The target is a bacterial HTH cro/C1-type domain-containing protein, or possibly one domain of it. Its binding site combines an N-terminal loop, helices bearing hydrophobic and acidic side chains, and a short loop between helices.

Target sequence: MMKKLKNIHPGEILEEEFLKPLNITAYRLAKETQLDQTRISEIIHKKRRITADTALRLARFFGNTPQFWLGLQNDFDIEEERLAIDSELKKIHQLRVI

The starting design, an 84-residue minibinder: MTEEEAIIRFPIRFVLKGFAVRPIQRYLQKGPVTEEEVEELFEIYSAKYREFYPGAAEIIKKVDFDKLFREELRKLIKKLEAEQ

Predicted structure:
């Protein structure tokens, strides 16, 4: 029997795979990235998306690329929207090339 | 384990945990992950690693990156199998 797969919010990755293992508080992250602590808290609690501005700041601090963070957000957004509009997508016919 | 290997393993885990979990879980809904599926996952997510961590290009050359990546991938698959 298939279970509904959990969609993975970028805030979960930020908290569980970066902050906790590195022992970095949300307060310190806000200070180091020059972001409001409220914005970071909202991302962690899955209430706010990661924007390009936030992705650039996180990438600078953690030493990866904004594409990493925006990629997490893109995957989340696509899966959320697919679930919401699946029936409408079925009405769109694929372009046919002769 | 060399210092270069240690430096590479954590970003591999970040990429796999960030991007590969749902694809692996979808495979697991159909049965055990096949070796063909492992190879597909390796090709996709090792490419994403290189895209997301361009600064690692020189370090990758100093290690058996493909081996390290596959080890971390198989660890994640085994963990997710146990959780379903």
């Amino acid at each position: 029997m298939m279970k509904k797969l959990k969609n993975i919010h970028p805030g979960e990755i930020l908290e569980e795979e970066f902050l906790k293992p590195l022992n970095i508080t949300a307060y310190r992250l806000a200070k180091e990235t020059q972001l409001d602590q409220t914005r970071i808290s909202e991302i962690i609690h899955k209430k706010r998306r990661i924007t390009a501005d936030t992705a650039l700041r996180l990438a600078r601090f953690f030493g990866n690329t904004p594409q990493f963070w925006l990629g997490l957000q893109n995957d989340f957004d696509i899966e959320e929207e697919r679930l919401a509009i699946d029936s409408e997508l079925k009405k769109i016919h694929q372009l046919r090339v002769i | 384990m060399t210092e270069e290997e240690a430096i590479i393993r954590f970003p591999i885990r970040f990429v796999l945990k960030g991007f590969a979990v749902r694809p692996i879980q979808r495979y697991l809904q159909k049965g055990p992950v096949t070796e063909e599926e492992v190879e597909e996952l390796f090709e996709i997510y090792s490419a994403k690693y290189r895209e997301f961590y361009p600064g690692a290009a020189e370090i990758i050359k100093k290690v058996d990156f493909d081996k390290l990546f596959r080890e971390e991938l198989r660890k994640l698959i085994k963990k997710l199998e146990a959780e379903q």

All structures and binding outcomes here come from computation, not measurement.

The binder's first helix runs along the site: F14 and F19 meet a hydrophobic patch around target F68, while K17 pairs with target E17, and R22 and R26 with target E79. Binder residues 52 to 54 lie against the loop carrying target N64 and T65. Each mutant is made from the best design so far, and residues belong to the binder unless marked as the target's.

## Mutant 1

Problem: How does R22->K/Y53->F stack up against the starting design on predicted binding?

Solution: Behind it. R22 forms a salt bridge with target E79, and Y53 a hydrogen bond with target N64. Lysine offers fewer hydrogen-bonding options than arginine, and phenylalanine lacks tyrosine's hydroxyl. Either could matter, but the mutant cannot be placed reliably on the target.

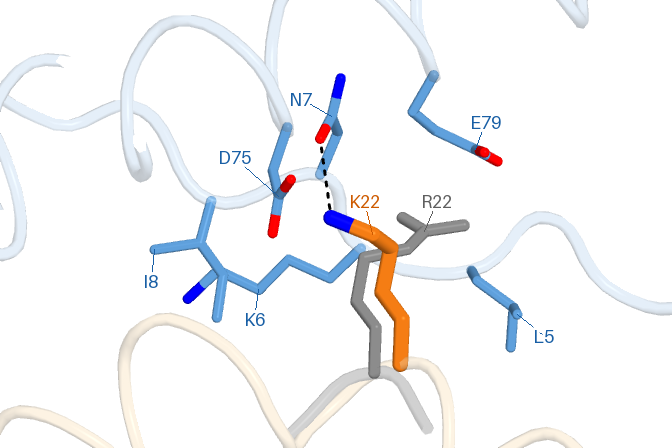
R22->K near target L5, I8 and E79, with the old side chain gray, the new one orange and target residues blue. The close-ups each come from a single predicted structure, whose polar contacts are dashed; a bond that most other predictions lack is treated as absent in the text.

## Mutant 2

Problem: Which tag fits the prediction for K17->N/F52->Q: better, worse or tie?

Solution: Worse. The mutations remove the charge that pairs with target E17 and the ring that rests on target Q67 and F68. Both losses are plausible causes, though the new contacts are too uncertain to read.

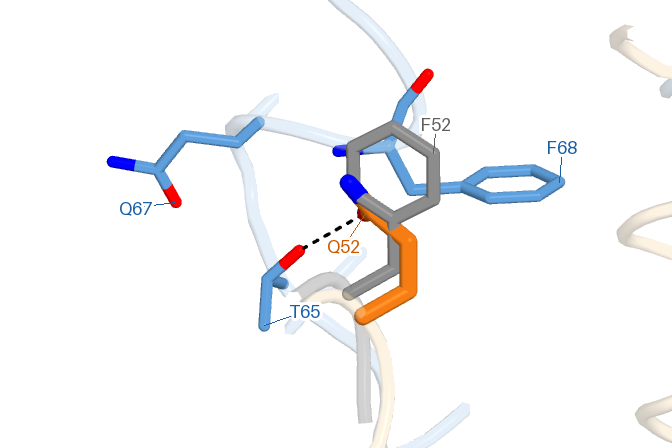
F52->Q beside target T65, Q67 and F68.

## Mutant 3

Problem: Is R22->I/Q29->Y predicted to be beneficial, detrimental or neutral?

Solution: Neutral, so the starting design stays. I22 gives up the salt bridge but lies against target L5, K6 and E79. Y29 loses glutamine's packing on target M2 and L5 and its hydrogen bond to the target K3 backbone. New packing, including Y53 against target F68, may offset these losses.

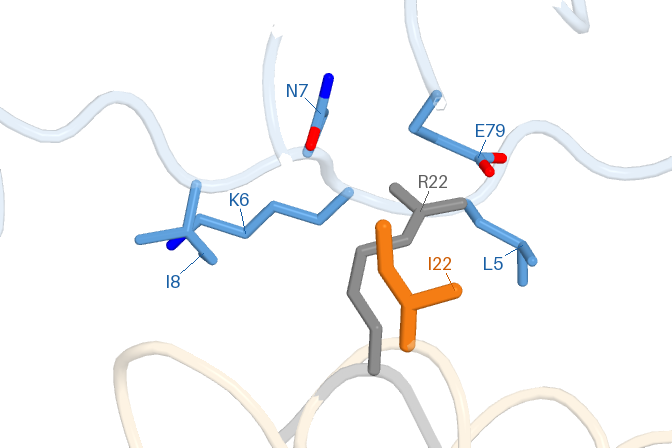
R22->I beside target L5, K6 and E79.

## Mutant 4

Problem: Suppose F14->Q/Y53->Q were present. Would the design be a poorer predicted binder?

Solution: No, a far better one, and both mutations carry forward. Q14 leaves target F68, stays against target F18 and adds a hydrogen bond to the target E17 backbone, which phenylalanine's ring cannot make. Nearby, F10 gains target P21 and V15 gains target F68. Q53 loses the hydrogen bond to target N64, so position 14 seems the likelier source of the gain, though neither mutation is tested alone.

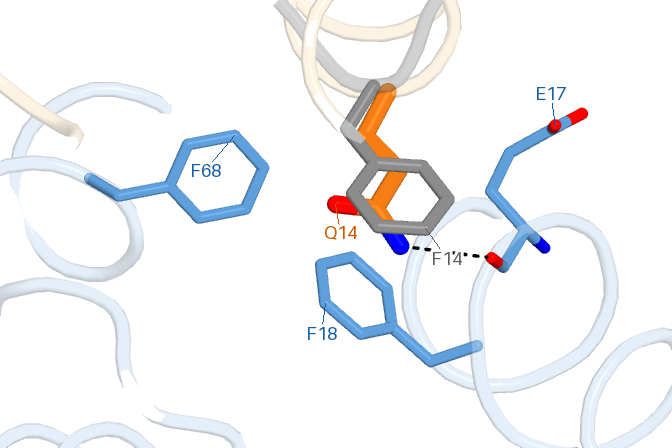
F14->Q beside target E17, F18 and F68.

## Mutant 5

Problem: Is the binder expected to bind better with F10->V/R22->W?

Solution: No, worse. Valine appears too short to reach target P21 and L22 as F10 does. Tryptophan still touches target L5 and E79 but has no charge for a salt bridge. The Q14 hydrogen bond and the bridge from R26 to target E79 also disappear.

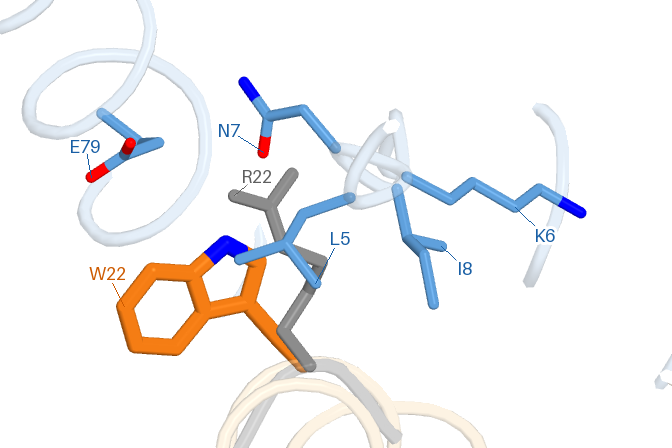
R22->W beside target L5, K6 and E79.

## Mutant 6

Problem: Where does Q14->G/R22->Y stand against the best design so far on modelled binding?

Solution: Far behind it. Glycine has no side chain to bond with the target E17 backbone or cover target F18, and it may loosen the helix. Y22 forms a hydrogen bond with target E79, but the salt bridges from positions 22 and 26 are both gone, probably a poor trade.

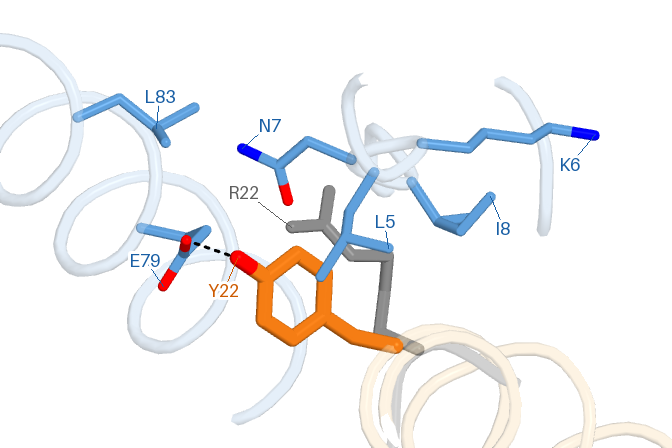
R22->Y beside target L5, I8 and E79.

## Mutant 7

Problem: Better, worse or tie: what is the prediction for R22->H/Q25->E/R26->K/Q53->F?

Solution: Worse. H22, E25 and K26 all touch target L5, but neither the mostly neutral histidine nor the lysine bridges to target E79, and K26 sits near the like charge of target R82. F53 gains packing on target N64 and F68, while V15 and P54 lose contacts. Poorer charge pairing is a reasonable explanation.

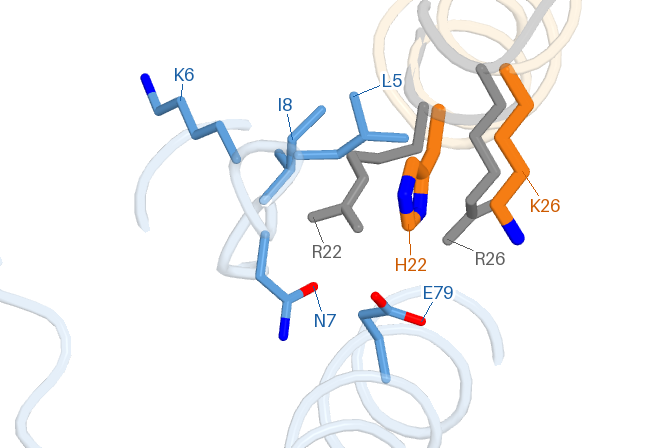
R22->H/R26->K near target L5 and E79.

## Mutant 8

Problem: Which label suits the computed effect of Q14->Y/Q29->L/Q53->S/P54->Y: beneficial, detrimental or neutral?

Solution: Neutral, and nothing carries forward. Y14 trades the hydrogen bond to target E17 for one to target N64 and packs against target F18 and F68, perhaps an even exchange. L29 and S53 only graze the target, while Y54 keeps proline's contacts with target N64 and T65.

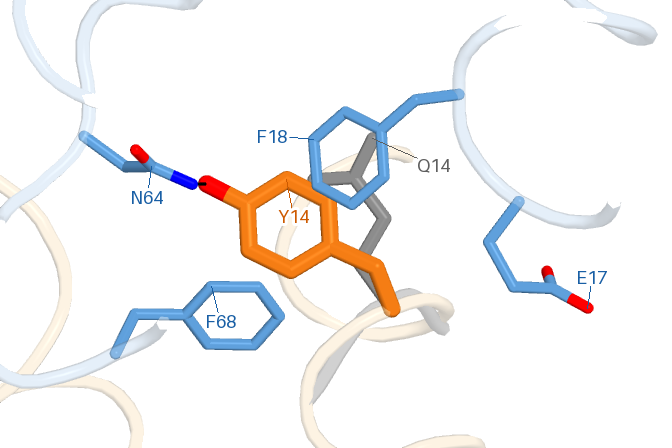
Q14->Y among target E17, F18, N64 and F68.

## Mutant 9

Problem: Suppose the binder carried Q25->R/Q53->Y. Would its predicted binding suffer?

Solution: No, it improves, and this becomes the best design so far. Tyrosine returns to loop position 53 and restores the hydrogen bond and packing with target N64, which glutamine hardly reaches. R25 rests on target L5 as Q25 does. The restored bond is the clearest gain, but arginine may contribute too.

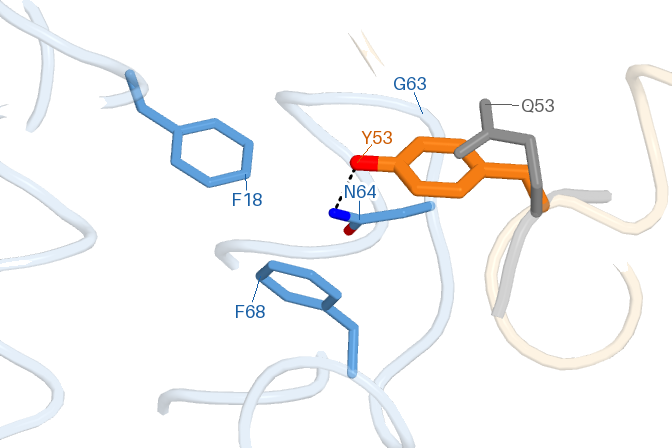
Q53->Y near target G63, N64 and F68.

## Mutant 10

Problem: Does modelled binding improve with K30->R/A82->K?

Solution: No, it is about the same, and neither mutation is kept. Position 30 in the first helix and position 82 in the fourth make no lasting contact with the target before or after, which fits the lack of effect.

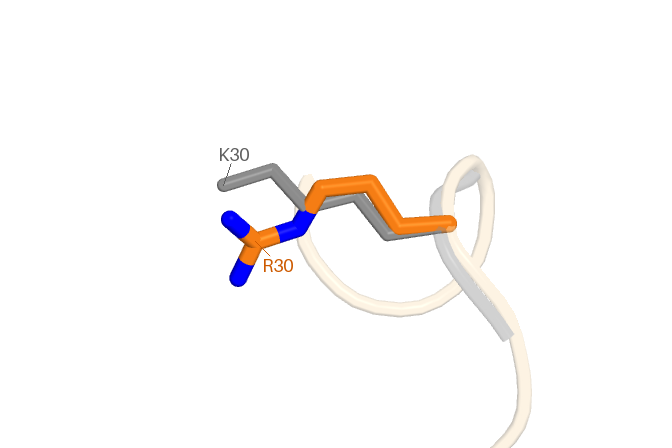
K30->R, with no target residue near enough to draw.

## Mutant 11

Problem: How does K17->R/E40->R compare with the best design so far on predicted binding?

Solution: Roughly level, so the design is unchanged. Arginine reproduces lysine's packing and salt bridge with target E17, suggesting that either positive side chain serves. Position 40, in the second helix, stays off the interface.

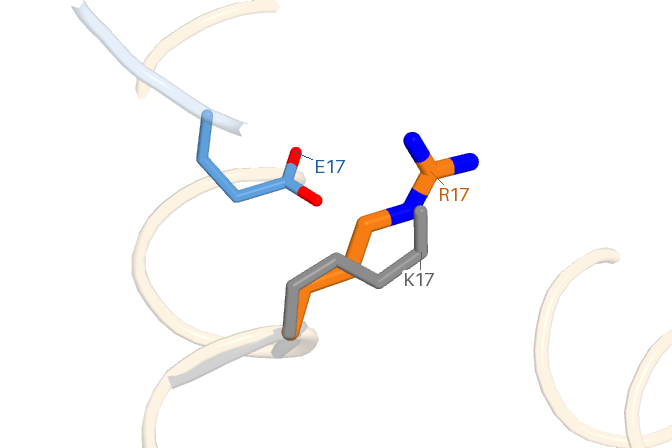
K17->R beside target E17.

## Mutant 12

Problem: Should the prediction for Q14->V/R22->Q/R26->V/Y53->Q be tagged better, worse or tie?

Solution: Worse, by a wide margin. V14 touches target F18 and F68 but cannot make glutamine's hydrogen bond. Q22 keeps a bond to the target K6 backbone, yet loses the one to target L5, its packing and the bridge to target E79. Q53 gives up the bond to target N64, and V26 merely brushes target L5. Losing polar anchors across the site probably explains the drop.

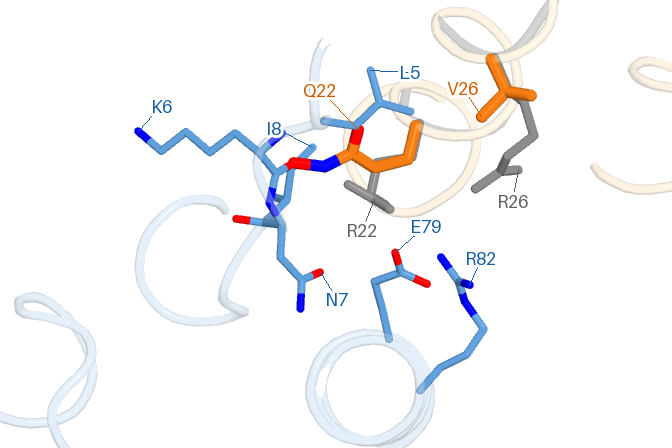
R22->Q/R26->V near target L5, K6, E79 and R82.

## Mutant 13

Problem: Is F19->V/F52->I beneficial, detrimental or neutral for computed binding?

Solution: Strongly detrimental. F19 spreads over target F68, G71, L72 and D75, a surface that valine scarcely reaches. I52 keeps target F68 but loses target Q67 and the backbone hydrogen bonds with target T65. R22 also parts from target E79. The smaller, branched side chains seem unable to fill the space of the rings.

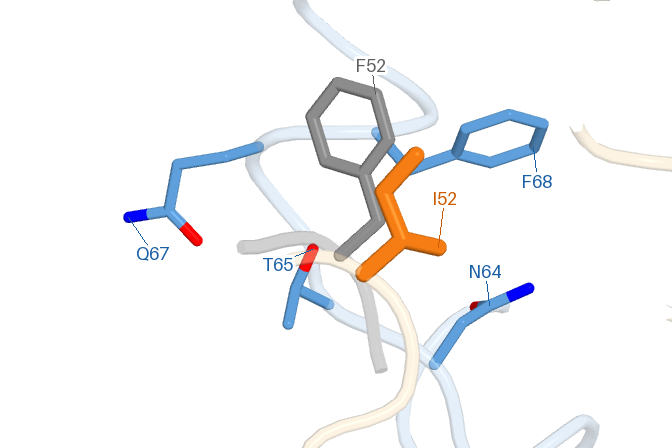
F52->I beside target T65, Q67 and F68.

## Mutant 14

Problem: Would Q14->I/F52->S make this a poorer predicted binder?

Solution: Yes, a poorer one. I14 lies against target F18 and F68 without bonding to target E17. S52 retains the backbone-to-backbone bond with target T65 and contact with target F68, but loses its other bond to target T65 and its packing on target Q67. Either mutation could be responsible.

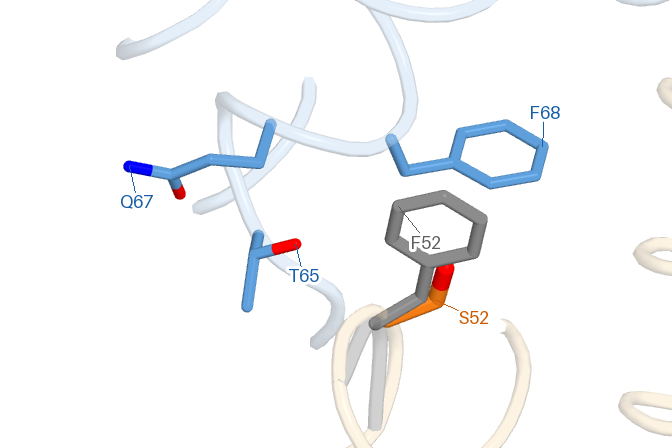
F52->S beside target T65, Q67 and F68.

## Mutant 15

Problem: Is binding predicted to be better with F10->L/K17->R/E43->R/L68->M?

Solution: Yes, better, and all four carry forward. L10 covers target P21 and L22 as phenylalanine does, and R17 keeps its salt bridge. Target E17 also gains a bridge from R13 and packing from Q14, while R43 and M68 stay off the interface. A closer fit around this glutamate may explain the gain, but no single mutation can take the credit.

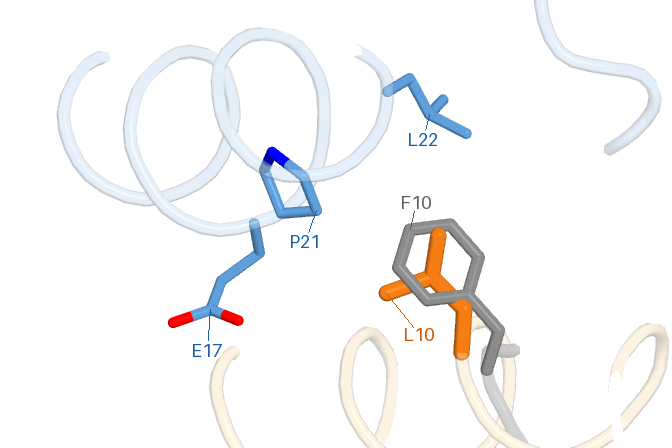
F10->L beside target E17, P21 and L22.

## Mutant 16

Problem: How does Q14->N/E51->L stack up against the best design so far on computed binding?

Solution: Behind it. Asparagine has glutamine's amide on a shorter arm, apparently too short for the target E17 backbone, and it settles against target F18 and F68. The R13 salt bridge and L10's contact with target P21 also go. Position 51 only skims target T65 either way.

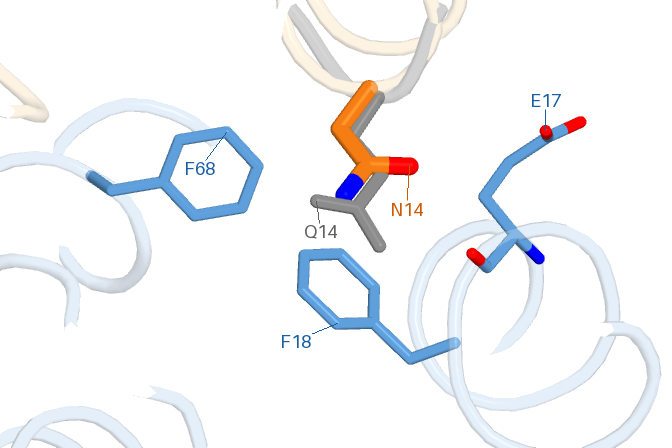
Q14->N beside target E17, F18 and F68.

## Mutant 17

Problem: Better, worse or tie: how is G18->F/R22->I/Q29->I/F52->I expected to bind?

Solution: Far worse. No dependable structure emerges, so contacts cannot settle why. G18 lies close to target I13 and L72, where a ring may not fit. The isoleucines also replace side chains that bond to the target's N-terminal loop, pair with target E79 or cover target Q67 and F68.

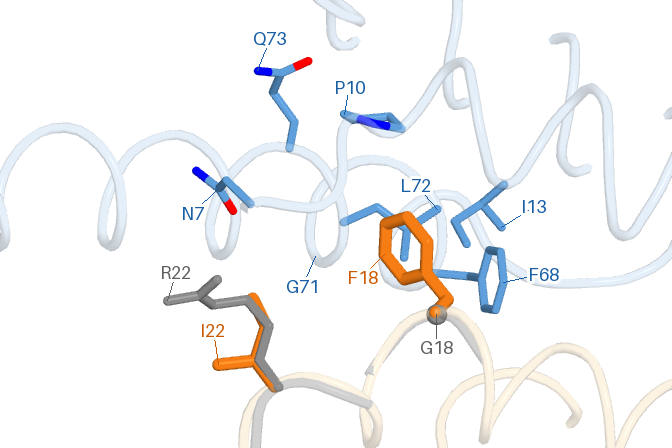
G18->F/R22->I laid onto the earlier design's pose, near target N7, I13, F68 and L72.

## Mutant 18

Problem: Which label fits the prediction for Q14->Y/R25->A: beneficial, detrimental or neutral?

Solution: Strongly detrimental. Y14 packs against target E17, F18 and F68, but makes neither glutamine's hydrogen bond nor the one to target N64 seen in mutant 8, which may explain the different outcomes. L10 comes away from target P21 and L22, and R13 loses its bridge. A25 still touches target L5, though removing arginine may also carry a cost.

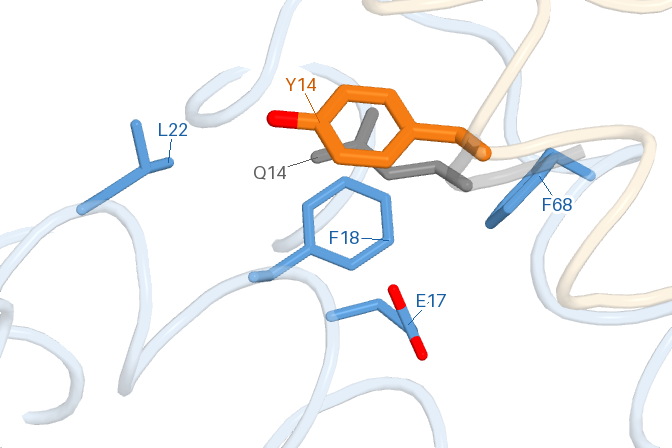
Q14->Y beside target E17, F18, L22 and F68.

## The resulting design

The best design overall is mutant 15, predicted to bind far better than the start, with a confidently modelled interface. Its net mutations are F10->L/F14->Q/K17->R/Q25->R/E43->R/L68->M.

Final sequence: MTEEEAIIRLPIRQVLRGFAVRPIRRYLQKGPVTEEEVEELFRIYSAKYREFYPGAAEIIKKVDFDKMFREELRKLIKKLEAEQ

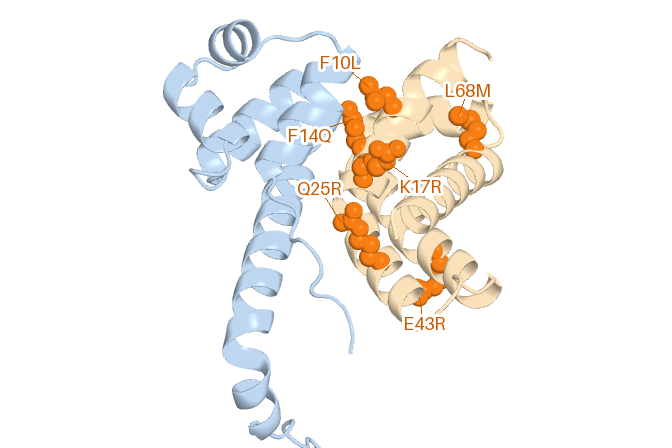
The whole final complex, target pale blue and binder pale orange, with side chains that differ from the start as orange spheres.

## What this target wants

The predictions favor aromatic packing surrounded by well-placed polar contacts, although the mutations come in groups and each position's role is inferred. F19 and F52 cover the patch around target F68, while the backbone at 52 and the tyrosine at 53 bond to target T65 and N64. Leucine or phenylalanine at 10 reaches target P21 and L22.

Glutamine is favored at 14, where it bonds to the target E17 backbone, with R13 and either lysine or arginine at 17 meeting that residue's charge. Arginine at 22 links target E79 to the target's N-terminal loop, which R25, R26 and Q29 also touch.

The predictions argue against shrinking F19 or F52, shortening Q14 or leaving that position without a hydrogen bond, and, more tentatively, adding bulk at G18. Mutants that replace R22 at best tie. Mutations confined to positions off the interface show no predicted benefit in the one mutant that tries them.